Interviewer: The target is a bacterial DUF3293 domain-containing protein: MFSNSNIPDEVSRAYRETHYLVYGDRPMTLQVGQRNPTLSDLHKASQVSSSAFITACNPFSQNLGDESNAARMQALRRELDERNFSVIEGSGKHPSNGWPAEASFLVLGITLDEAKALGEEHEQNAIIFCEVDAVPQLILLR

The starting design is an 87-residue minibinder: MKNITEKEAKELYKKFQNGELSREEFRKIYVSYEDGADILLALRVKLDAKAFDSEDDEDEEDYEEQAREVSEIYREVQEEKKRLAAQ

Where do they meet?

Designer: Mainly along the binder's third helix, which lies against a target helix bearing Asp66, Ala70 and Gln74, strands bearing Glu89, Lys93, Ala103 and Phe105, and the loop residue Tyr23. All structures and outcomes here are computed, not measured.

Interviewer: The first trial changes binder glutamate 6 to serine. The glutamate sits near target Asp66 and makes a backbone hydrogen bond with target Glu67. Is predicted binding preserved?

Designer: Yes, essentially preserved. Serine keeps the bond and rests against Glu67. Removing the like charge seems to matter little, and the start remains the incumbent, our best design so far.

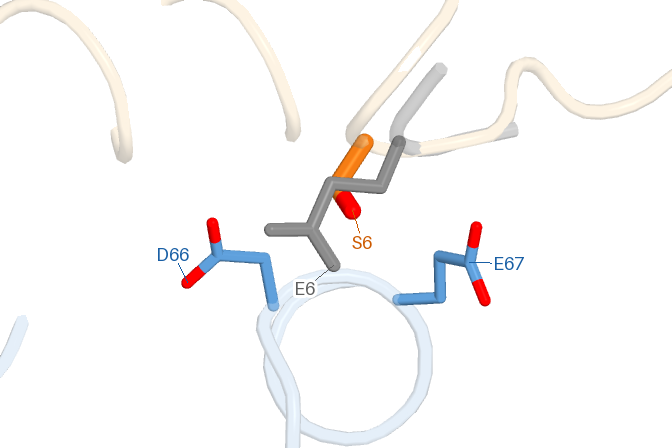
Glutamate 6 to serine near target Asp66 and Glu67, with the old side chain gray, the new orange and target residues blue. Here and below, any dashes link polar atoms that lie close in one sampled model; only those that persist from model to model count as bonds in the text.

Interviewer: Next come isoleucine 39 to glutamine and leucine 41 to phenylalanine, in the third helix. Isoleucine touches target Ala70; leucine touches target Glu89, Ala103 and Phe105. Does predicted binding improve?

Designer: No, it declines sharply. Phenylalanine adds target Tyr23, while glutamine only grazes the target helix. Lost hydrophobic packing may be responsible, but this trial cannot separate the mutations.

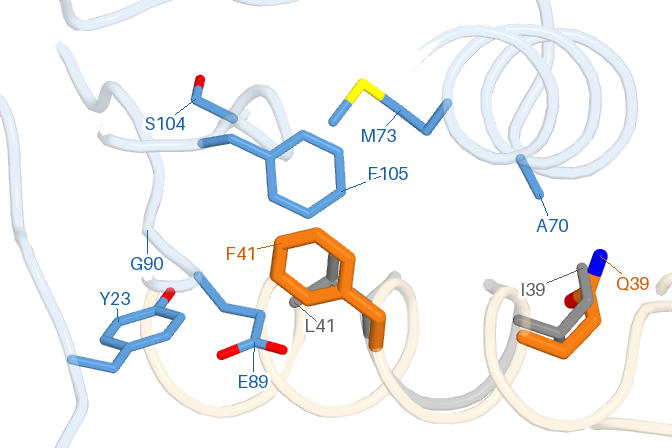
Isoleucine 39 to glutamine and leucine 41 to phenylalanine, with target Tyr23, Ala70, Glu89 and Phe105.

Interviewer: Now glutamate 6 to serine accompanies leucine 41 to phenylalanine, from the same starting contacts. Can this out-bind the incumbent?

Designer: Yes, it is predicted to, and both mutations carry forward. Phenylalanine keeps leucine's partners, and binder Phe52 gains target His19. Since serine alone tied, the larger ring probably helps by covering the strands more fully. That also implicates glutamine in the previous trial.

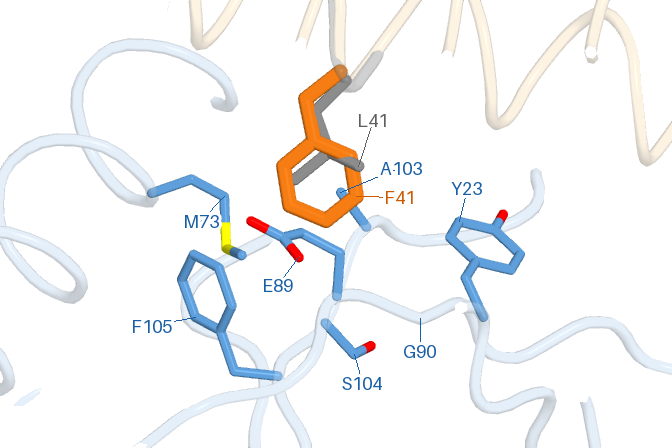
Leucine 41 to phenylalanine, with target Glu89, Ala103 and Phe105.

Interviewer: Rate aspartate 38 to phenylalanine as positive, negative or null for predicted affinity. The aspartate touches target Ala70 and hydrogen-bonds to target Gln74.

Designer: Positive, most likely, making this the incumbent. The ring gives up the hydrogen bond but keeps both neighbors and adds target Met73 and Arg77. This helix face apparently suits a broad nonpolar surface better than a small charged one.

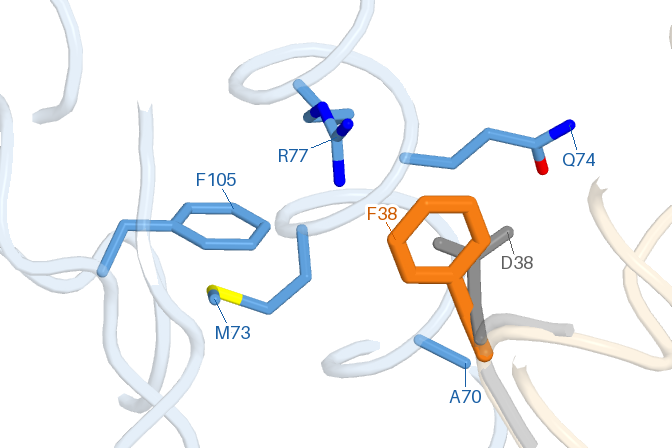
Aspartate 38 to phenylalanine, with target Ala70, Met73, Gln74 and Arg77.

Interviewer: Lysine 2 to glutamate alters a binder loop residue with no lasting target contact. Stronger or weaker?

Designer: Neither; it is predicted to bind equivalently. Glutamate finds no partner either, so the charge here probably matters little. Ties leave the incumbent unchanged.

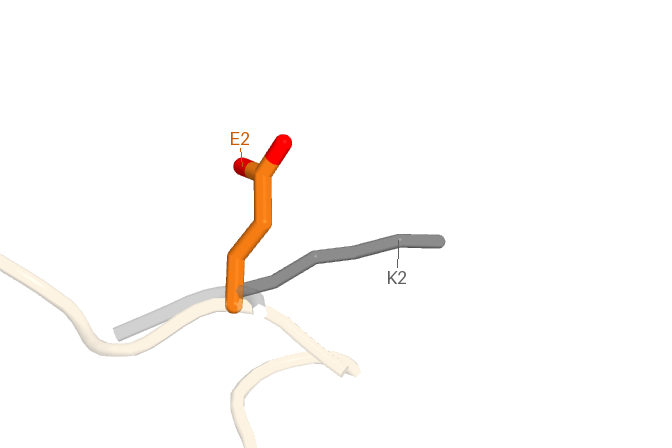
Lysine 2 to glutamate, with no target residue close enough to draw.

Interviewer: Binder aspartate 53 forms a salt bridge with target Lys93. Is binding preserved on changing it to leucine?

Designer: No, predicted binding is greatly reduced, and no reliable bound arrangement emerges. Leucine cannot pair with a charge, which suggests the bridge is an anchor.

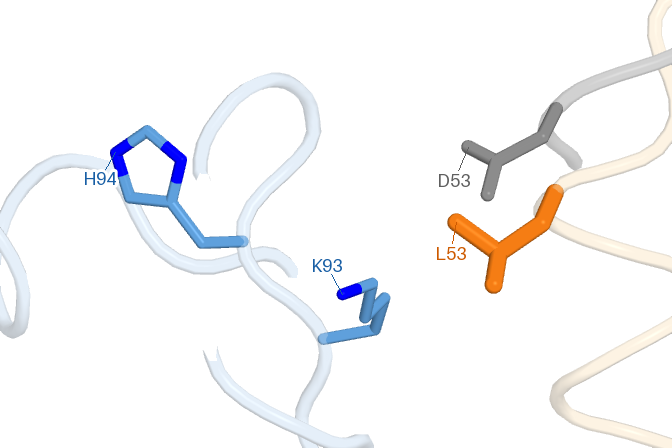
Aspartate 53 to leucine, with target Lys93 and His94.

Interviewer: Binder Ala49 also lies against target Lys93. Does alanine 49 to serine improve on the incumbent?

Designer: No, modelled binding is on a par. Serine keeps the contact and adds a hydrogen bond to that lysine, perhaps only repaying the cost of shedding water.

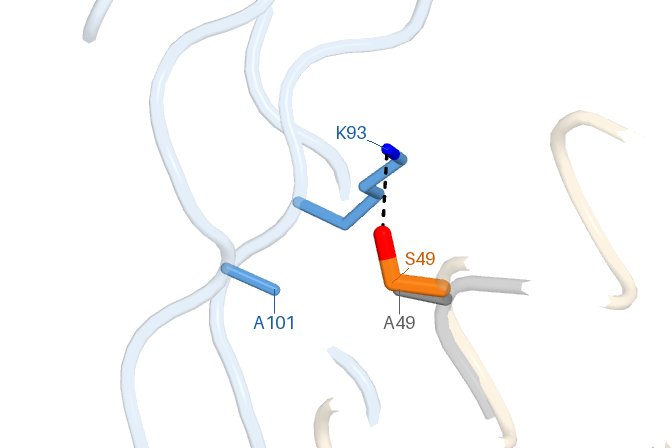
Alanine 49 to serine, with target Lys93 and Ala101.

Interviewer: Take phenylalanine 41 to glutamine with alanine 49 to lysine. The originals touch the target's strands, the alanine at Lys93. Can this out-bind the incumbent?

Designer: No, it falls far short in the prediction, with no convincing placement. Glutamine may forfeit the ring's packing, and lysine may repel target Lys93; either could suffice.

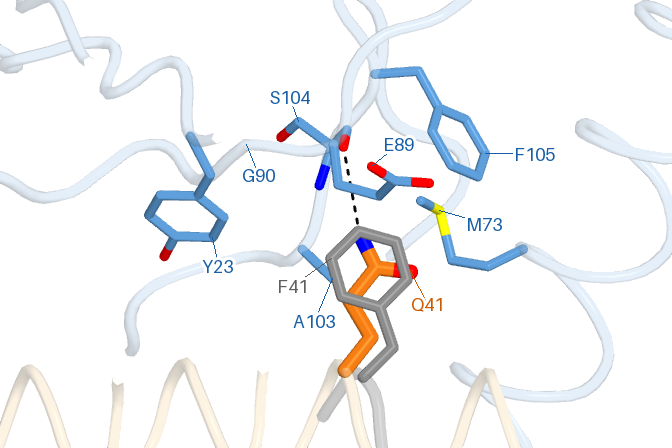
Phenylalanine 41 to glutamine, with target Glu89, Ala103 and Phe105.

Interviewer: How would you rate lysine 46 to arginine? The lysine forms a salt bridge with target Asp66.

Designer: Null for predicted affinity, most likely. Arginine makes the same bridge, so either positive side chain seems adequate.

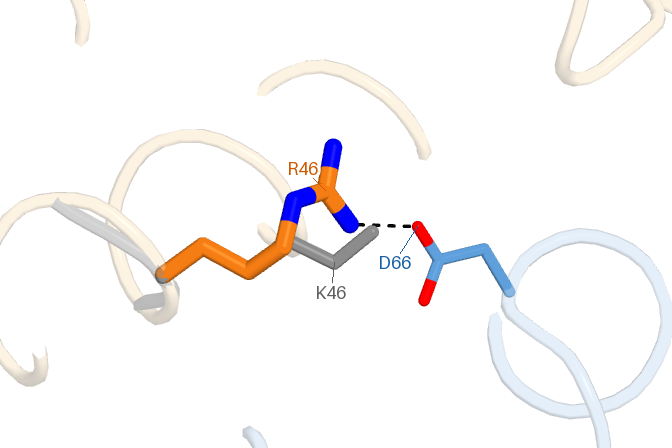
Lysine 46 to arginine, with target Asp66.

Interviewer: Glutamate 34 to leucine changes a loop residue that just brushes target Gln74. A stronger binder or a weaker one?

Designer: Neither, by prediction. Leucine's contact is equally marginal, probably too slight for its chemistry to count.

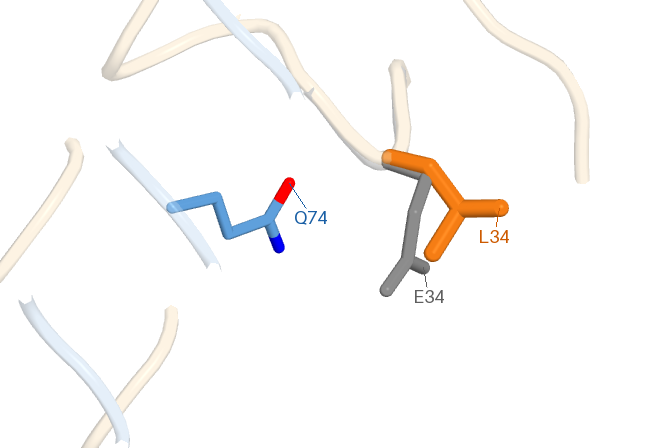
Glutamate 34 to leucine, with target Gln74.

Interviewer: In the incumbent, Ile39 rests on target Asp66 and Ala70. Does isoleucine 39 to valine preserve binding?

Designer: No, computed binding is reduced. Valine holds no steady contact, and binder Asp48 stops packing against target Tyr23. One carbon smaller, valine apparently cannot reach the target helix.

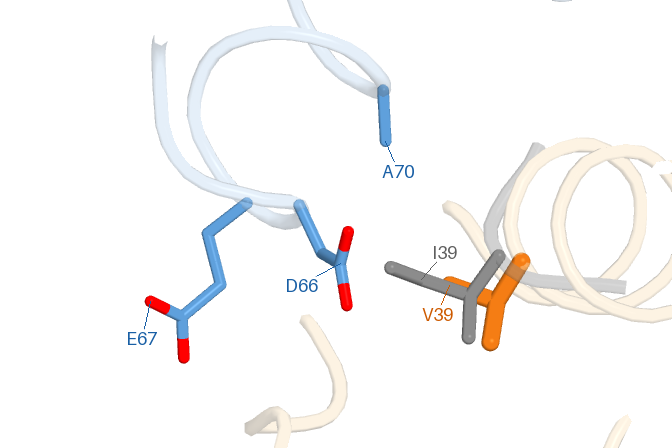
Isoleucine 39 to valine, with target Asp66, Glu67 and Ala70.

Interviewer: Consider phenylalanine 38 to tyrosine with phenylalanine 52 to leucine. The first ring covers target Ala70, Met73, Gln74 and Arg77; the second, target His19, Lys93 and Pro95. Any improvement?

Designer: No, predicted binding is level. Tyrosine keeps its predecessor's partners, while leucine retains only Lys93. Unless the effects cancel, position 38 accepts either ring and the lost contacts at 52 are dispensable.

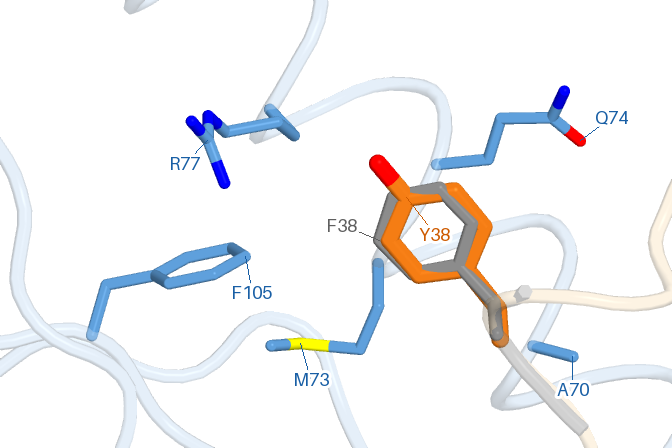
Phenylalanine 38 to tyrosine, with target Ala70, Met73, Gln74 and Arg77.

Interviewer: Next are serine 6 to threonine and valine 45 to glutamate. Serine has its backbone bond with target Glu67; valine nestles against target Ser91, Ala101 and Ala103. Can the pair beat the incumbent?

Designer: No, it is predicted to fall far short, without a dependable docking. Burying a charge in valine's snug site is the likelier cause, though neither mutation is tested alone.

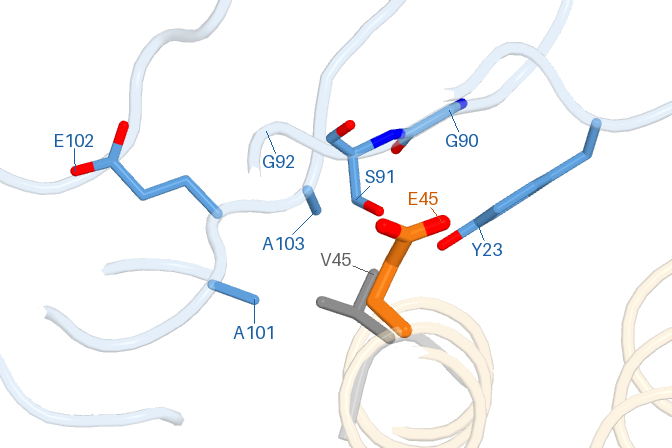
Valine 45 to glutamate, laid onto the earlier design's pose, with target Ser91, Ala101 and Ala103.

Interviewer: Rate phenylalanine 38 to isoleucine with tyrosine 74 to alanine. The phenylalanine covers the target helix; the tyrosine, in the binder's fourth helix, touches and hydrogen-bonds to target Glu89.

Designer: Strongly negative for predicted affinity, most likely. Isoleucine misses target Arg77, alanine loses Glu89, and binder Ile39 leaves target Ala70. New contacts elsewhere, including binder Phe41 with target Tyr23 and Gly90, apparently cannot compensate. Either lost ring could matter.

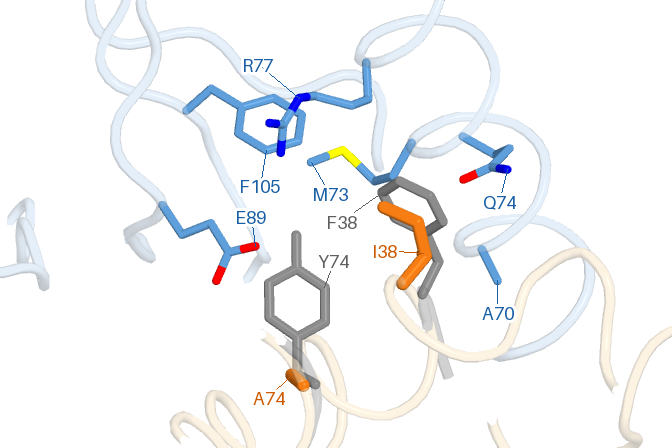
Phenylalanine 38 to isoleucine and tyrosine 74 to alanine, with target Met73, Arg77 and Glu89.

Interviewer: What about phenylalanine 38 to leucine, at that same helix patch, with arginine 44 to lysine, where arginine leans on target Tyr23? Stronger or weaker?

Designer: Much weaker, as modelled. Lysine keeps Tyr23, which gains packing from binder Phe41 and loses it from binder Asp48. Leucine reaches only target Gln74. That shrunken coverage is a plausible cause, but lysine may contribute.

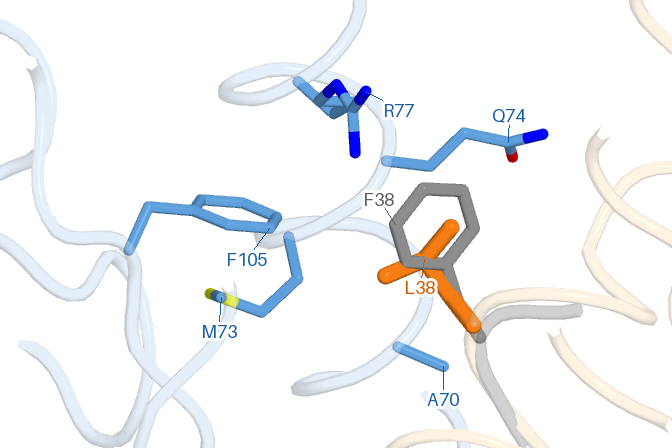
Phenylalanine 38 to leucine, with target Ala70, Met73, Gln74 and Arg77.

Interviewer: Now aspartate 48 to arginine with glutamine 78 to asparagine. Aspartate hydrogen-bonds to target Tyr23; glutamine skims target Arg77 and Glu89. Is binding preserved?

Designer: No, it is predicted to drop steeply. Arginine touches Tyr23 without the hydrogen bond, and asparagine has no stable partner. Losing that bond may explain it, though the pairing leaves doubt.

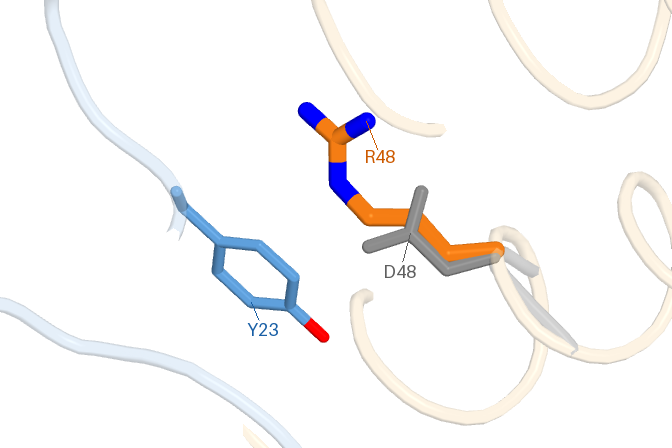
Aspartate 48 to arginine, with target Tyr23.

Interviewer: Does serine 6 to tyrosine improve binding? Serine's one steady contact is the backbone bond with target Glu67.

Designer: No, predicted binding declines. Tyrosine keeps the bond and adds target Asp66, while binder Phe41 gains target Met73. These contacts do not explain the loss.

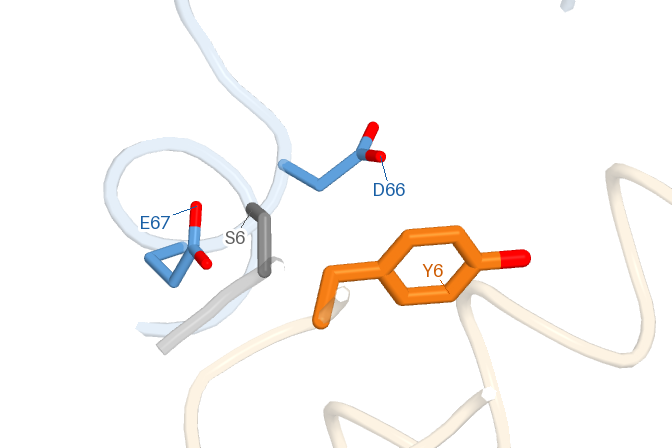
Serine 6 to tyrosine, with target Asp66 and Glu67.

Interviewer: Can isoleucine 39 to phenylalanine, where isoleucine meets target Asp66 and Ala70, out-bind the incumbent?

Designer: No, the prediction is a tie. The ring keeps both and adds target Glu67, while target Tyr23 trades packing with binder Asp48 for binder Val45. Given glutamine and valine, this position seems to need sufficient nonpolar reach, with no reward for extra bulk.

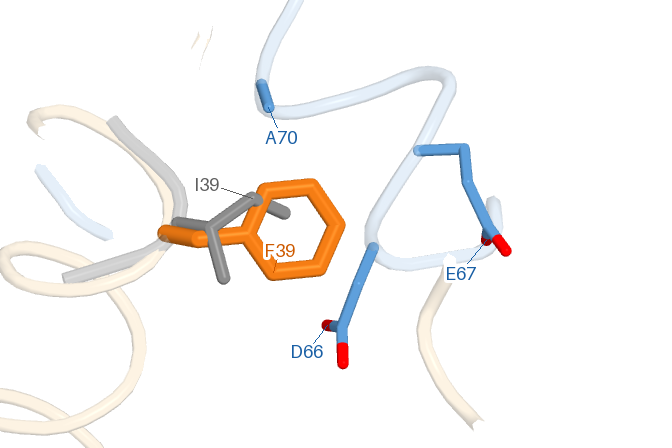
Isoleucine 39 to phenylalanine, with target Asp66, Glu67 and Ala70.

Interviewer: Rate serine 6 to asparagine with phenylalanine 41 to valine. Serine bonds with target Glu67; phenylalanine covers target Glu89, Ala103 and Phe105.

Designer: Most likely very negative for predicted affinity, with no trustworthy complex. Valine is probably too small to replace the ring, although asparagine's share is unknown.

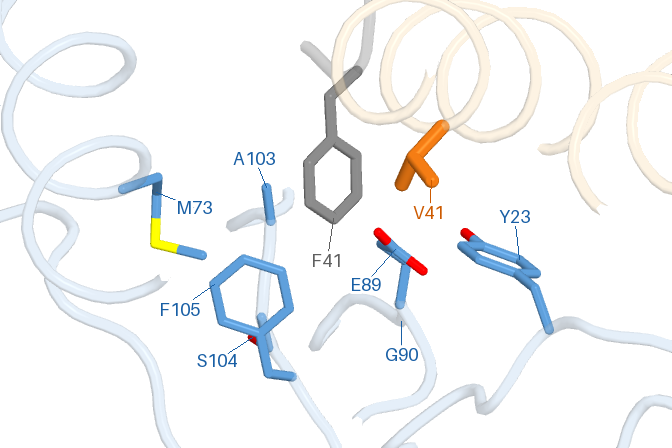
Phenylalanine 41 to valine, with target Glu89, Ala103 and Phe105.

Interviewer: Which design is best overall?

Designer: The one combining glutamate 6 to serine, aspartate 38 to phenylalanine and leucine 41 to phenylalanine. It is predicted to bind far better than the start, with a confidently modelled interface: MKNITSKEAKELYKKFQNGELSREEFRKIYVSYEDGAFILFALRVKLDAKAFDSEDDEDEEDYEEQAREVSEIYREVQEEKKRLAAQ

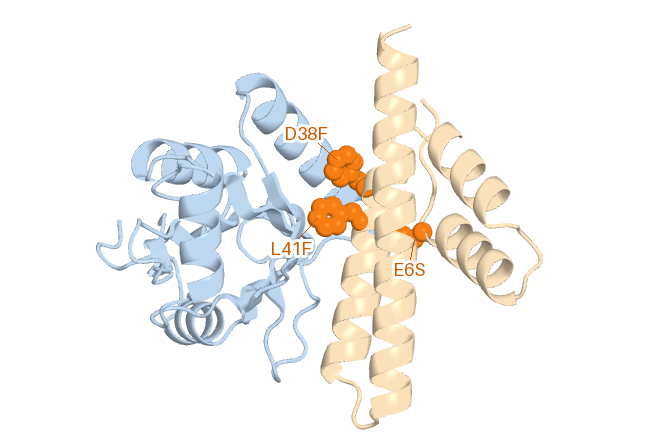
The final complex, with the target pale blue, the binder pale orange and the mutated side chains as orange spheres.

Interviewer: What does this target want from a binder?

Designer: The predictions favor aromatic rings at binder positions 38 and 41, over the target's helix and strands respectively, a hydrophobic side chain at least isoleucine's size at 39, and aspartate at 53 to pair with target Lys93. Either lysine or arginine at 46 serves target Asp66.

Less certainly, because the evidence comes largely from paired mutations, they favor a compact nonpolar residue at binder position 45, a small one at 49, and binder Asp48 and Tyr74 hydrogen-bonding to target Tyr23 and Glu89. They argue against shrinking the hydrophobic contacts at 38, 39 and 41, putting charges or amides there or a charge at 45, placing tyrosine at 6, and breaking the salt bridge to target Lys93.